The target is 2-iminobutanoate/2-iminopropanoate deaminase from Buchnera aphidicola.

Target sequence: MKNIKSSNKEIKIYGPYAPYIKSGNLLYISGQIPIDNKNKFIPKNISEQTCLSLKNIKNILNINNLCMKHIIKTTIFTTKLEQLKEINLSYSNFFKKYTNLYPTRSCVGVLNLPKNVLIEIEVIASYK

Starting nanobody, numbered sequentially along its chain: EVQLVESGGGLVQAGGSLRLSCVASGITMSKDVLAWYRQPPGNERDWVATIDGDKPSYADSVKGRFTVSRDNAKNTLYLQMNSLEPEDTATYYCWDIDEAIWGQGTLVTVSS

Predicted complex (target, then binder):
């Protein structure tokens, strides 16, 4: 596991990928699973997982001098598409803290996700 | 500067009640997903209750005995614990999941 430091924060990666790449005016952020890296903790329910994945995304945005309002696209992968209402509640409550506008979004059901999490979220953000 | 502070723990006889509080400073919890966890002596943290918006959820072991609530005006999360049993003995932590911040914990000891 390699750590990438910026502004005294660490981003942990668990495989052969970059946590983010800046290209032109866009920031591509790798999918974030809902892990609390400080305590090595993954919550069990979908509401907590949605919130924590978005918090991990927010940390990466902040390292890159962006915030949630700069997200232009989210993609949600979930093993629990039948719980979309719970996902939407947590997602909307998180975004409303930072912006009045939602990014574009895809949400898809998948069979499995890394570390047996229920949700993984990737984003594209823009400096403009 | 940002912290969550639990209080209300202590020693209580089995069958008794306690109310735990978790007060936030440096952040506003009003829209956050909030949770209570507990860590029994020598064990890992176990989920107790979560509140998301106005929707509470509970671990099976505490359903009907514990109630989670929040007071947004006081920036405070509560856990009302009734009919306490010795197995409820643990350090109780609050967790603001949106901010990924844990409190320091408050010890609850339930004696027989």
């Amino acid at each position: 596991m390699k750590n990438i430091k910026s502004s005294n924060k660490e981003i942990k990666i668990y495989g052969p990928y970059a946590p983010y790449i800046k290209s032109g005016n866009l920031l591509y952020i790798s999918g974030q699973i809902p892990i609390d890296n400080k305590n090595k903790f993954i919550p069990k329910n979908i509401s907590e997982q949605t919130c924590l994945s978005l918090k991990n995304i927010k940390n990466i945005l902040n390292i890159n001098n962006l915030c949630m309002k700069h997200i232009i696209k989210t993609t949600i992968f979930t093993t629990k598409l039948e719980q979309l209402k719970e996902i939407n509640l947590s997602y909307s409550n998180f975004f409303k803290k930072y912006t009045n506008l939602y990014p574009t979004r895809s949400c898809v059901g998948v069979l499995n996700l890394p570390k047996n999490v229920l949700i993984e979220i990737e984003v594209i953000a823009s400096y403009k | 500067e940002v912290q969550l502070v639990e209080s209300g723990g202590g020693l209580v006889q089995a069958g008794g009640s306690l109310r735990l509080s978790c007060v936030a400073s440096g952040i506003t919890m009003s829209k956050d997903v909030l949770a209570w966890y507990r860590q029994p002596p020598g064990n890992e943290r176990d989920w107790v209750a979560t509140i998301d918006g106005d929707k509470p959820s509970y671990a099976d072991s505490v359903k009907g005995r514990f109630t989670v609530s929040r007071d947004n005006a006081k920036n405070t999360l509560y856990l009302q614990m009734n009919s306490l049993e010795p197995e409820d003995t643990a350090t109780y932590y609050c967790w603001d999941i949106d901010e990924a911040i844990w409190g320091q914990g408050t010890l609850v000891t339930v004696s027989s």

All structures and outcomes described here are model predictions, not experimental results.

## Mutant 1

V33->W, in the binder's CDR1, makes the modelled interaction weaker than that of the starting design, which serves as the reference. The valine rests against C51 on a target helix. With tryptophan, the complex cannot be placed reliably, so its contacts are unknown. The large, rigid indole probably needs more room than this site offers.

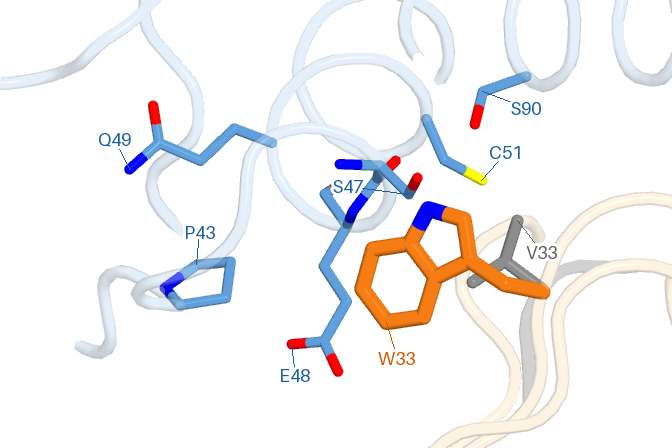
V33->W laid onto the reference pose near target S47, E48 and C51, with the old side chain gray, the new one orange and target residues blue. In every panel, a dashed line is a polar contact in that particular model; the text goes by what most predictions agree on, which may be fewer bonds.

## Mutant 2

D98->T, in CDR3, is computed to be highly favorable and becomes the reference. The aspartate lies against target C51 and F94 and forms a salt bridge with target K97. Threonine keeps only the F94 contact, while binder D32 gains packing against target K97 and binder E99 a hydrogen bond to target Y98. A charge beside nonpolar groups is costly to strip of water, so a small neutral residue may be worth more here than the salt bridge.

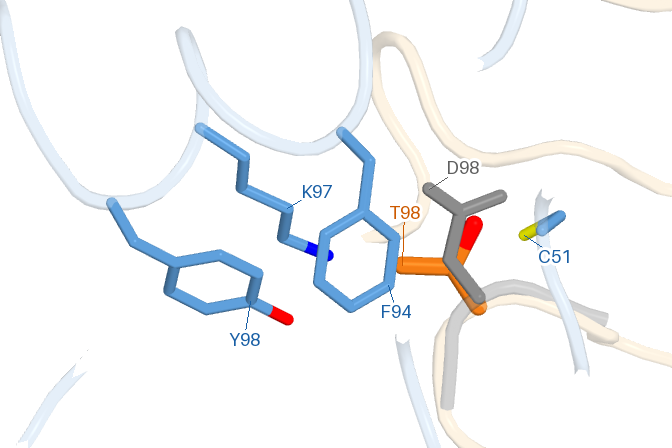
D98->T beside target C51, F94, K97 and Y98.

## Mutant 3

With K31->N/D52->V/G53->D, the modelled interface improves greatly, and all three edits are carried forward. In CDR1, K31 has no lasting contact, whereas N31 makes a backbone hydrogen bond to target N93. In CDR2, V52 trades the aspartate's hydrogen bonds to target S90 and N93 for packing against L89 and N93. D53 hydrogen-bonds to N93, which glycine only grazes. The loop seems to divide the work well between a nonpolar and a polar side chain, though no single edit can be credited.

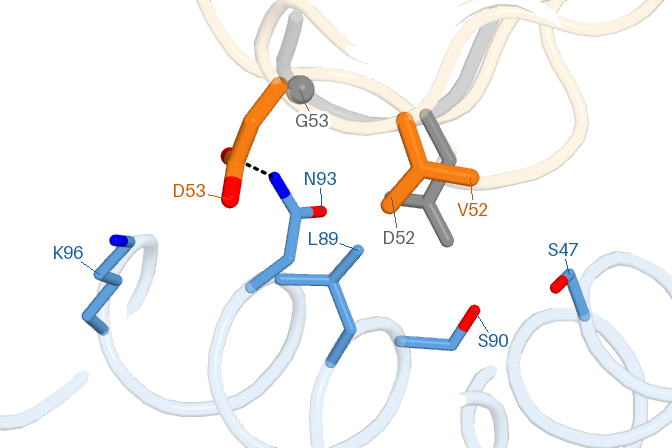
D52->V/G53->D near target L89, S90 and N93.

## Mutant 4

T98->D/A100->D is predicted to be very damaging. D98 regains the salt bridge to target K97, but this reverses the favorable edit of mutant 2. Further along CDR3, A100 rests on target K55. Its replacement also reaches target L52 and hydrogen-bonds to the backbone of N37, but brings a negative charge close to target D36. Binder T50 gains a hydrogen bond to target N45, and N31 loses its own to N93. Charge repulsion and carboxylate burial plausibly outweigh the added contacts.

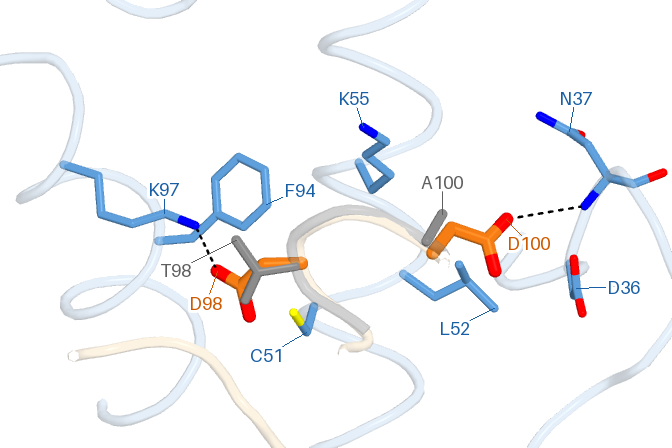
T98->D/A100->D among target D36, L52, K55, F94 and K97.

## Mutant 5

The modelled interaction gets weaker with N31->G/I97->L. Glycine gives up the backbone hydrogen bond to target N93, and binder D53 loses its bond to the same residue. In CDR3, I97 fits against target E48, C51 and L52, while leucine misses L52. The cost could come from a more flexible CDR1, from leucine's different branching, or both.

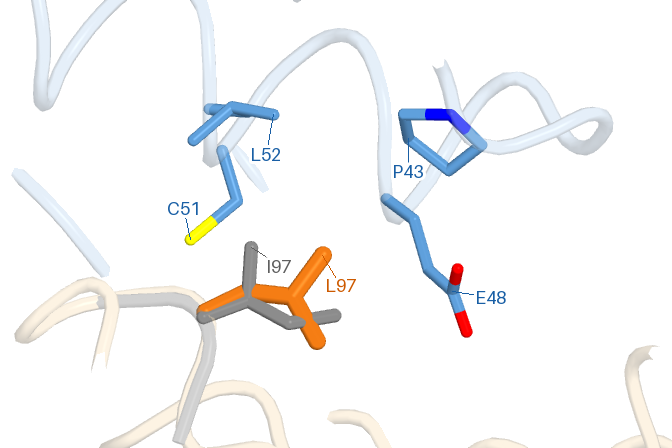
I97->L facing target E48, C51 and L52.

## Mutant 6

I97->R is computed to be strongly unfavorable. Isoleucine's packing against target E48, C51 and L52 gives way to a complex with no dependable predicted arrangement. Although E48 offers an opposite charge, arginine is probably too long and polar for this largely nonpolar site.

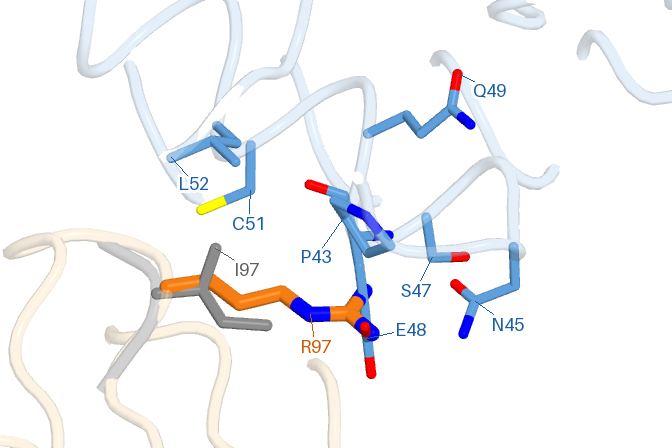
I97->R laid onto the reference pose near target E48, C51 and L52.

## Mutant 7

Under D32->L/T50->L, the modelled interface deteriorates sharply. Leucine in CDR1 cannot replace the salt bridge between D32 and target K97. In CDR2, T50 hydrogen-bonds to target E48, whereas L50 leans on N45 and S47. Binder W47 also loses its hydrogen bond to E48, and W95 leaves target P43. New contacts, including a salt bridge from binder D46 to target K44, suggest a shifted pose that compensates poorly for the lost polar pairs.

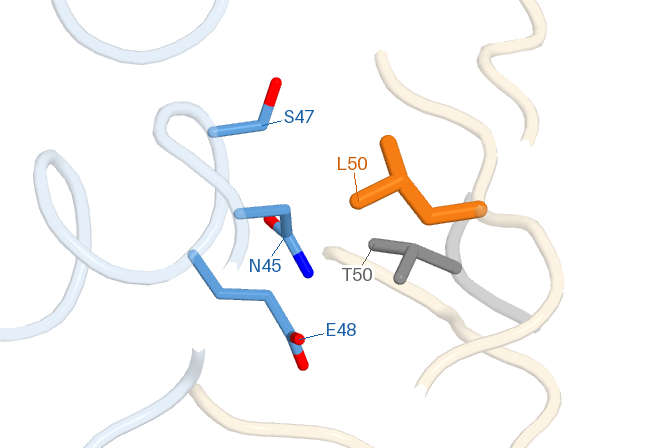
T50->L near target N45, S47 and E48.

## Mutant 8

V33->A/T50->R/A100->V makes the modelled interaction much weaker. A33 no longer reaches target C51. R50 replaces threonine's hydrogen bond to target E48 with a salt bridge, and V100 extends alanine's contact from target K55 to C51 and L52. These look like gains, but binder W47 loses its bond to E48, N31 its bond to N93, and V52 its packing on L89. Larger side chains may be displacing contacts elsewhere.

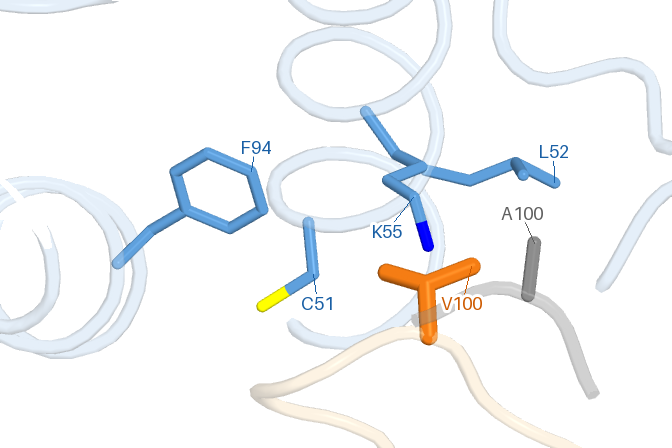
A100->V beside target C51, L52 and K55.

## Mutant 9

V33->M/I97->V is predicted to be advantageous, and this mutant becomes the reference. Where V33 touches only target C51, methionine spreads across S47, E48, C51 and S90. V97 keeps isoleucine's contacts with target E48 and C51 but gives up L52. A flexible methionine can probably follow a surface that rigid tryptophan cannot. Because both positions face C51, shrinking one may also make room for the other, though neither edit is tested alone.

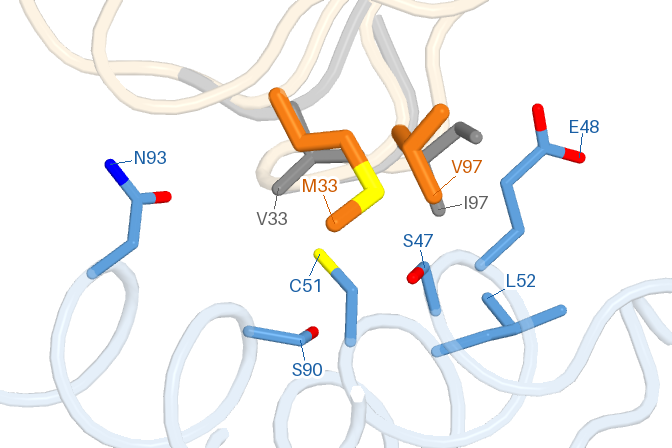
V33->M/I97->V against target S47, E48, C51 and S90.

## Mutant 10

The pair D32->Q/A100->Y is computed to be unfavorable. Neutral glutamine only brushes target K97, so the salt bridge is gone. Tyrosine adds packing on target D36 and L52 to alanine's contact with K55, but neighboring binder E99 loses its salt bridges to target K55 and K97 and its hydrogen bond to Y98. The extra packing appears a poor exchange for this polar network.

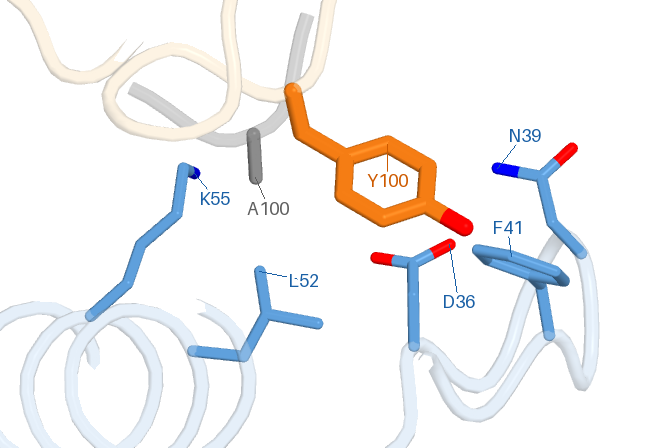
A100->Y near target D36, L52 and K55.

## Mutant 11

The modelled interface deteriorates markedly with N31->A/V97->M. Alanine preserves the bond to target N93, which uses the backbone and so need not depend on asparagine. M97 keeps valine's contact with target E48 but loses C51, and binder D53 stops packing on target L89 and N93. Together with the leucine and arginine mutants, this suggests that position 97 suits a compact, beta-branched residue, although N31->A may share the blame.

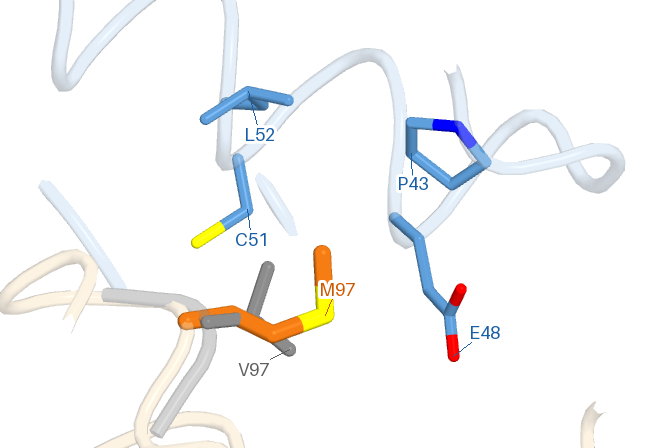
V97->M facing target E48, C51 and L52.

## Mutant 12

D32->F/A35->P/A100->F is predicted to be severely damaging. F32 hardly meets target K97, the aspartate's salt-bridge partner. P35 contacts target E48 more closely than alanine does, but proline may strain the binder's strand. F100 leaves target K55 for D36, N39 and L52. Binder contacts with target L89, S90 and N93 are lost as new ones form at K44, suggesting that the nanobody tilts away from that helix.

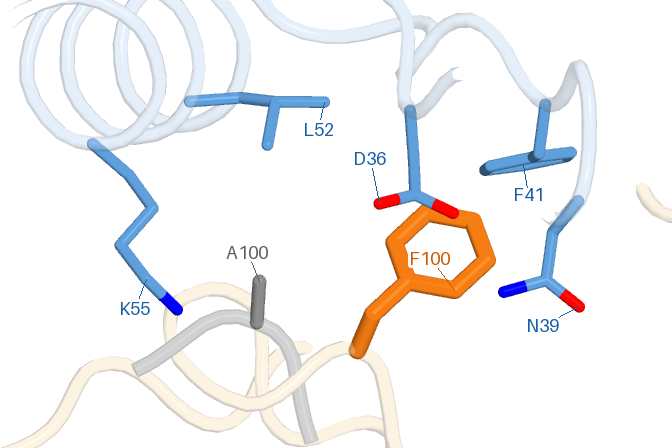
A100->F near target D36, N39, L52 and K55.

## Mutant 13

With D32->K/W95->F, the modelled interaction gets far weaker. Lysine replaces the partner of target K97 with a like charge and finds no stable contact. In CDR3, W95 spans target F41, P43 and L52, while the smaller phenylalanine reaches only F41. Binder T98 also leaves target F94, and E99 loses its salt bridge to target K55. Both the charge reversal and the reduced nonpolar coverage are likely costs.

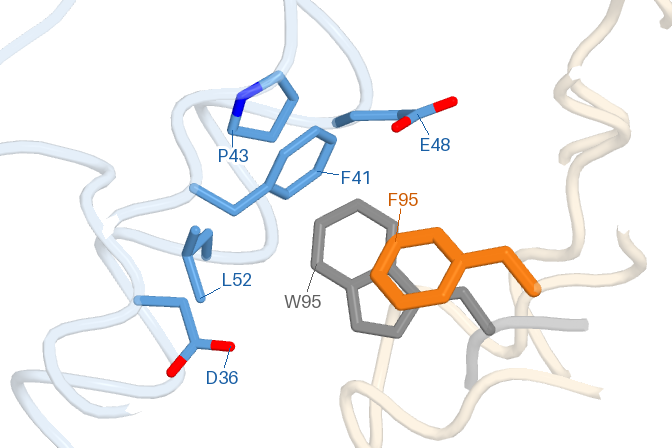
W95->F beside target F41, P43 and L52.

## Mutant 14

D32->A/E99->I is computed to be highly unfavorable. A32 loses hold of target K97, and I99 merely skims target K55, where glutamate pairs with K55 and K97 and hydrogen-bonds to Y98. Binder T98 and A100 lose their packing too. The likely explanation is that the target's lysines are left without the acidic partners that help position CDR1 and CDR3.

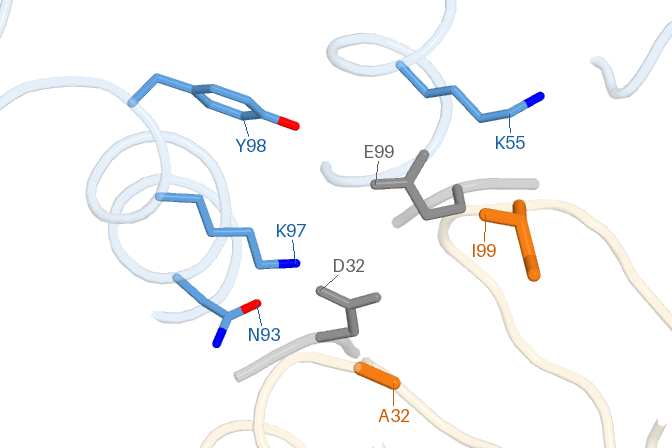
D32->A/E99->I near target K55, K97 and Y98.

## Mutant 15

For D32->F/V97->Y, the modelled interface deteriorates greatly. No trustworthy pose emerges, so what replaces the salt bridge to target K97 and the valine's packing on target E48 and C51 is unknown. The edits remove a charge and put a bulky ring in an apparently tight site, and either could be responsible.

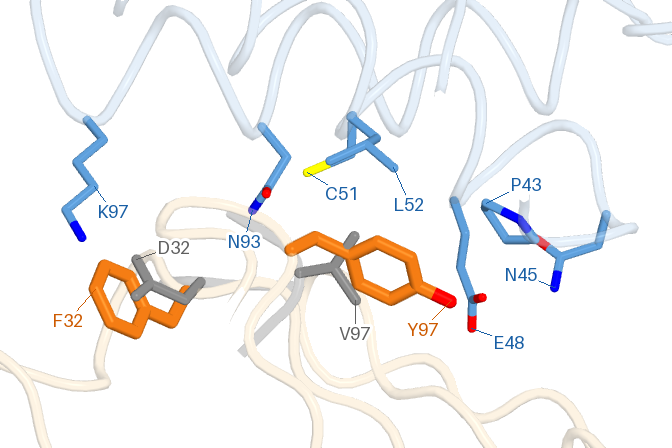
D32->F/V97->Y laid onto the reference pose near target E48, C51 and K97.

## Mutant 16

N31->L/D32->I/D53->F makes the modelled interaction substantially weaker. L31 loses the backbone bond to target N93, and I32 lies against target N93 and K97 with no salt bridge. In the reference, D53 touches target L89, hydrogen-bonds to N93 and pairs with K96; phenylalanine keeps only packing on N93. This polar, positively charged end of the helix seems poorly served by hydrocarbon side chains alone.

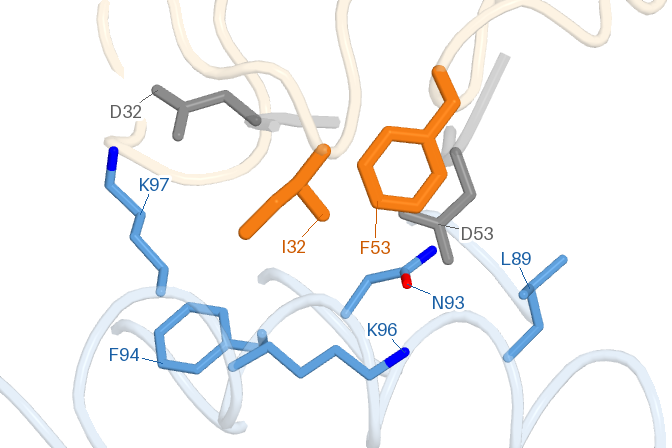
D32->I/D53->F near target N93, K96 and K97.

## Mutant 17

D53->V/W95->V/T98->L is predicted to be strongly damaging. V53 abandons target L89, N93 and K96, and V95 falls short of target F41, P43 and L52. L98 moves from threonine's partner, target F94, to C51 and makes a backbone hydrogen bond to target K55. Losing contacts at both ends of the site probably explains the result, so the leucine's own effect remains unclear.

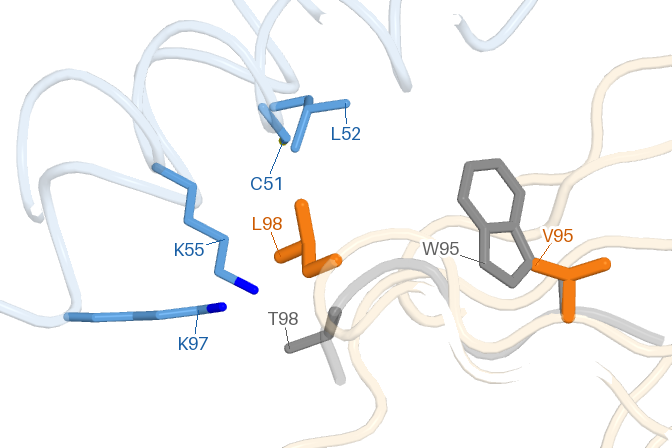
W95->V/T98->L near target C51, L52, K55 and K97, with the old binder laid onto the new pose.

## What the target wants from a binder

The best design overall is mutant 9, which carries K31->N/V33->M/D52->V/G53->D/I97->V/D98->T. Its modelled interaction is much stronger than the starting design's, and its interface is predicted with confidence.

Final sequence: EVQLVESGGGLVQAGGSLRLSCVASGITMSNDMLAWYRQPPGNERDWVATIVDDKPSYADSVKGRFTVSRDNAKNTLYLQMNSLEPEDTATYYCWDVTEAIWGQGTLVTVSS

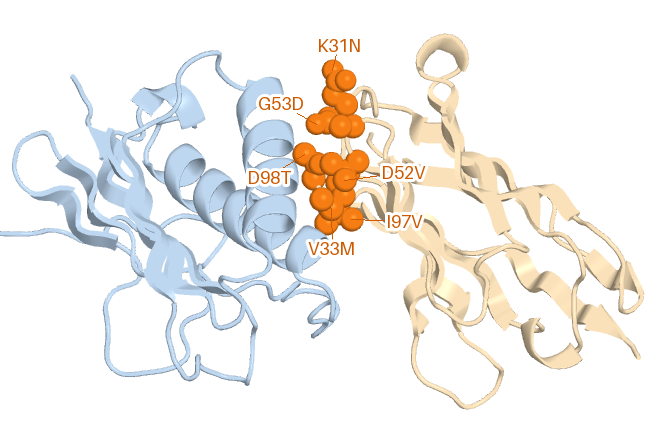
The final complex, with the target pale blue, the binder pale orange and side chains that differ from the start as orange spheres.

The predictions favor a closely fitted nonpolar center. Binder W95 covers target F41, P43 and L52, with framework Y37 and W102 also on F41. Flexible M33 and compact V97 share target C51, small neutral T98 meets F94, and V52 meets L89. Position 100 does best as alanine, against target K55.

Around this center, the predictions favor matched polar groups: binder D32 for target K97, E99 for target K55, K97 and Y98, and D53 for target N93 and K96. The backbone of binder N31 also bonds to N93. Target E48 takes hydrogen bonds from binder Y37, W47 and T50, and target D36 from W102.

The predictions argue against tryptophan at binder position 33, long or bulky residues at 97 and aspartate at 98. Mutants that remove the acids at 32, 53 or 99, shrink W95, or enlarge T50 or A100 also fare worse, although each carries other edits. Throughout, an added contact or salt bridge is no guarantee of a better modelled interface, especially when existing contacts are lost with it.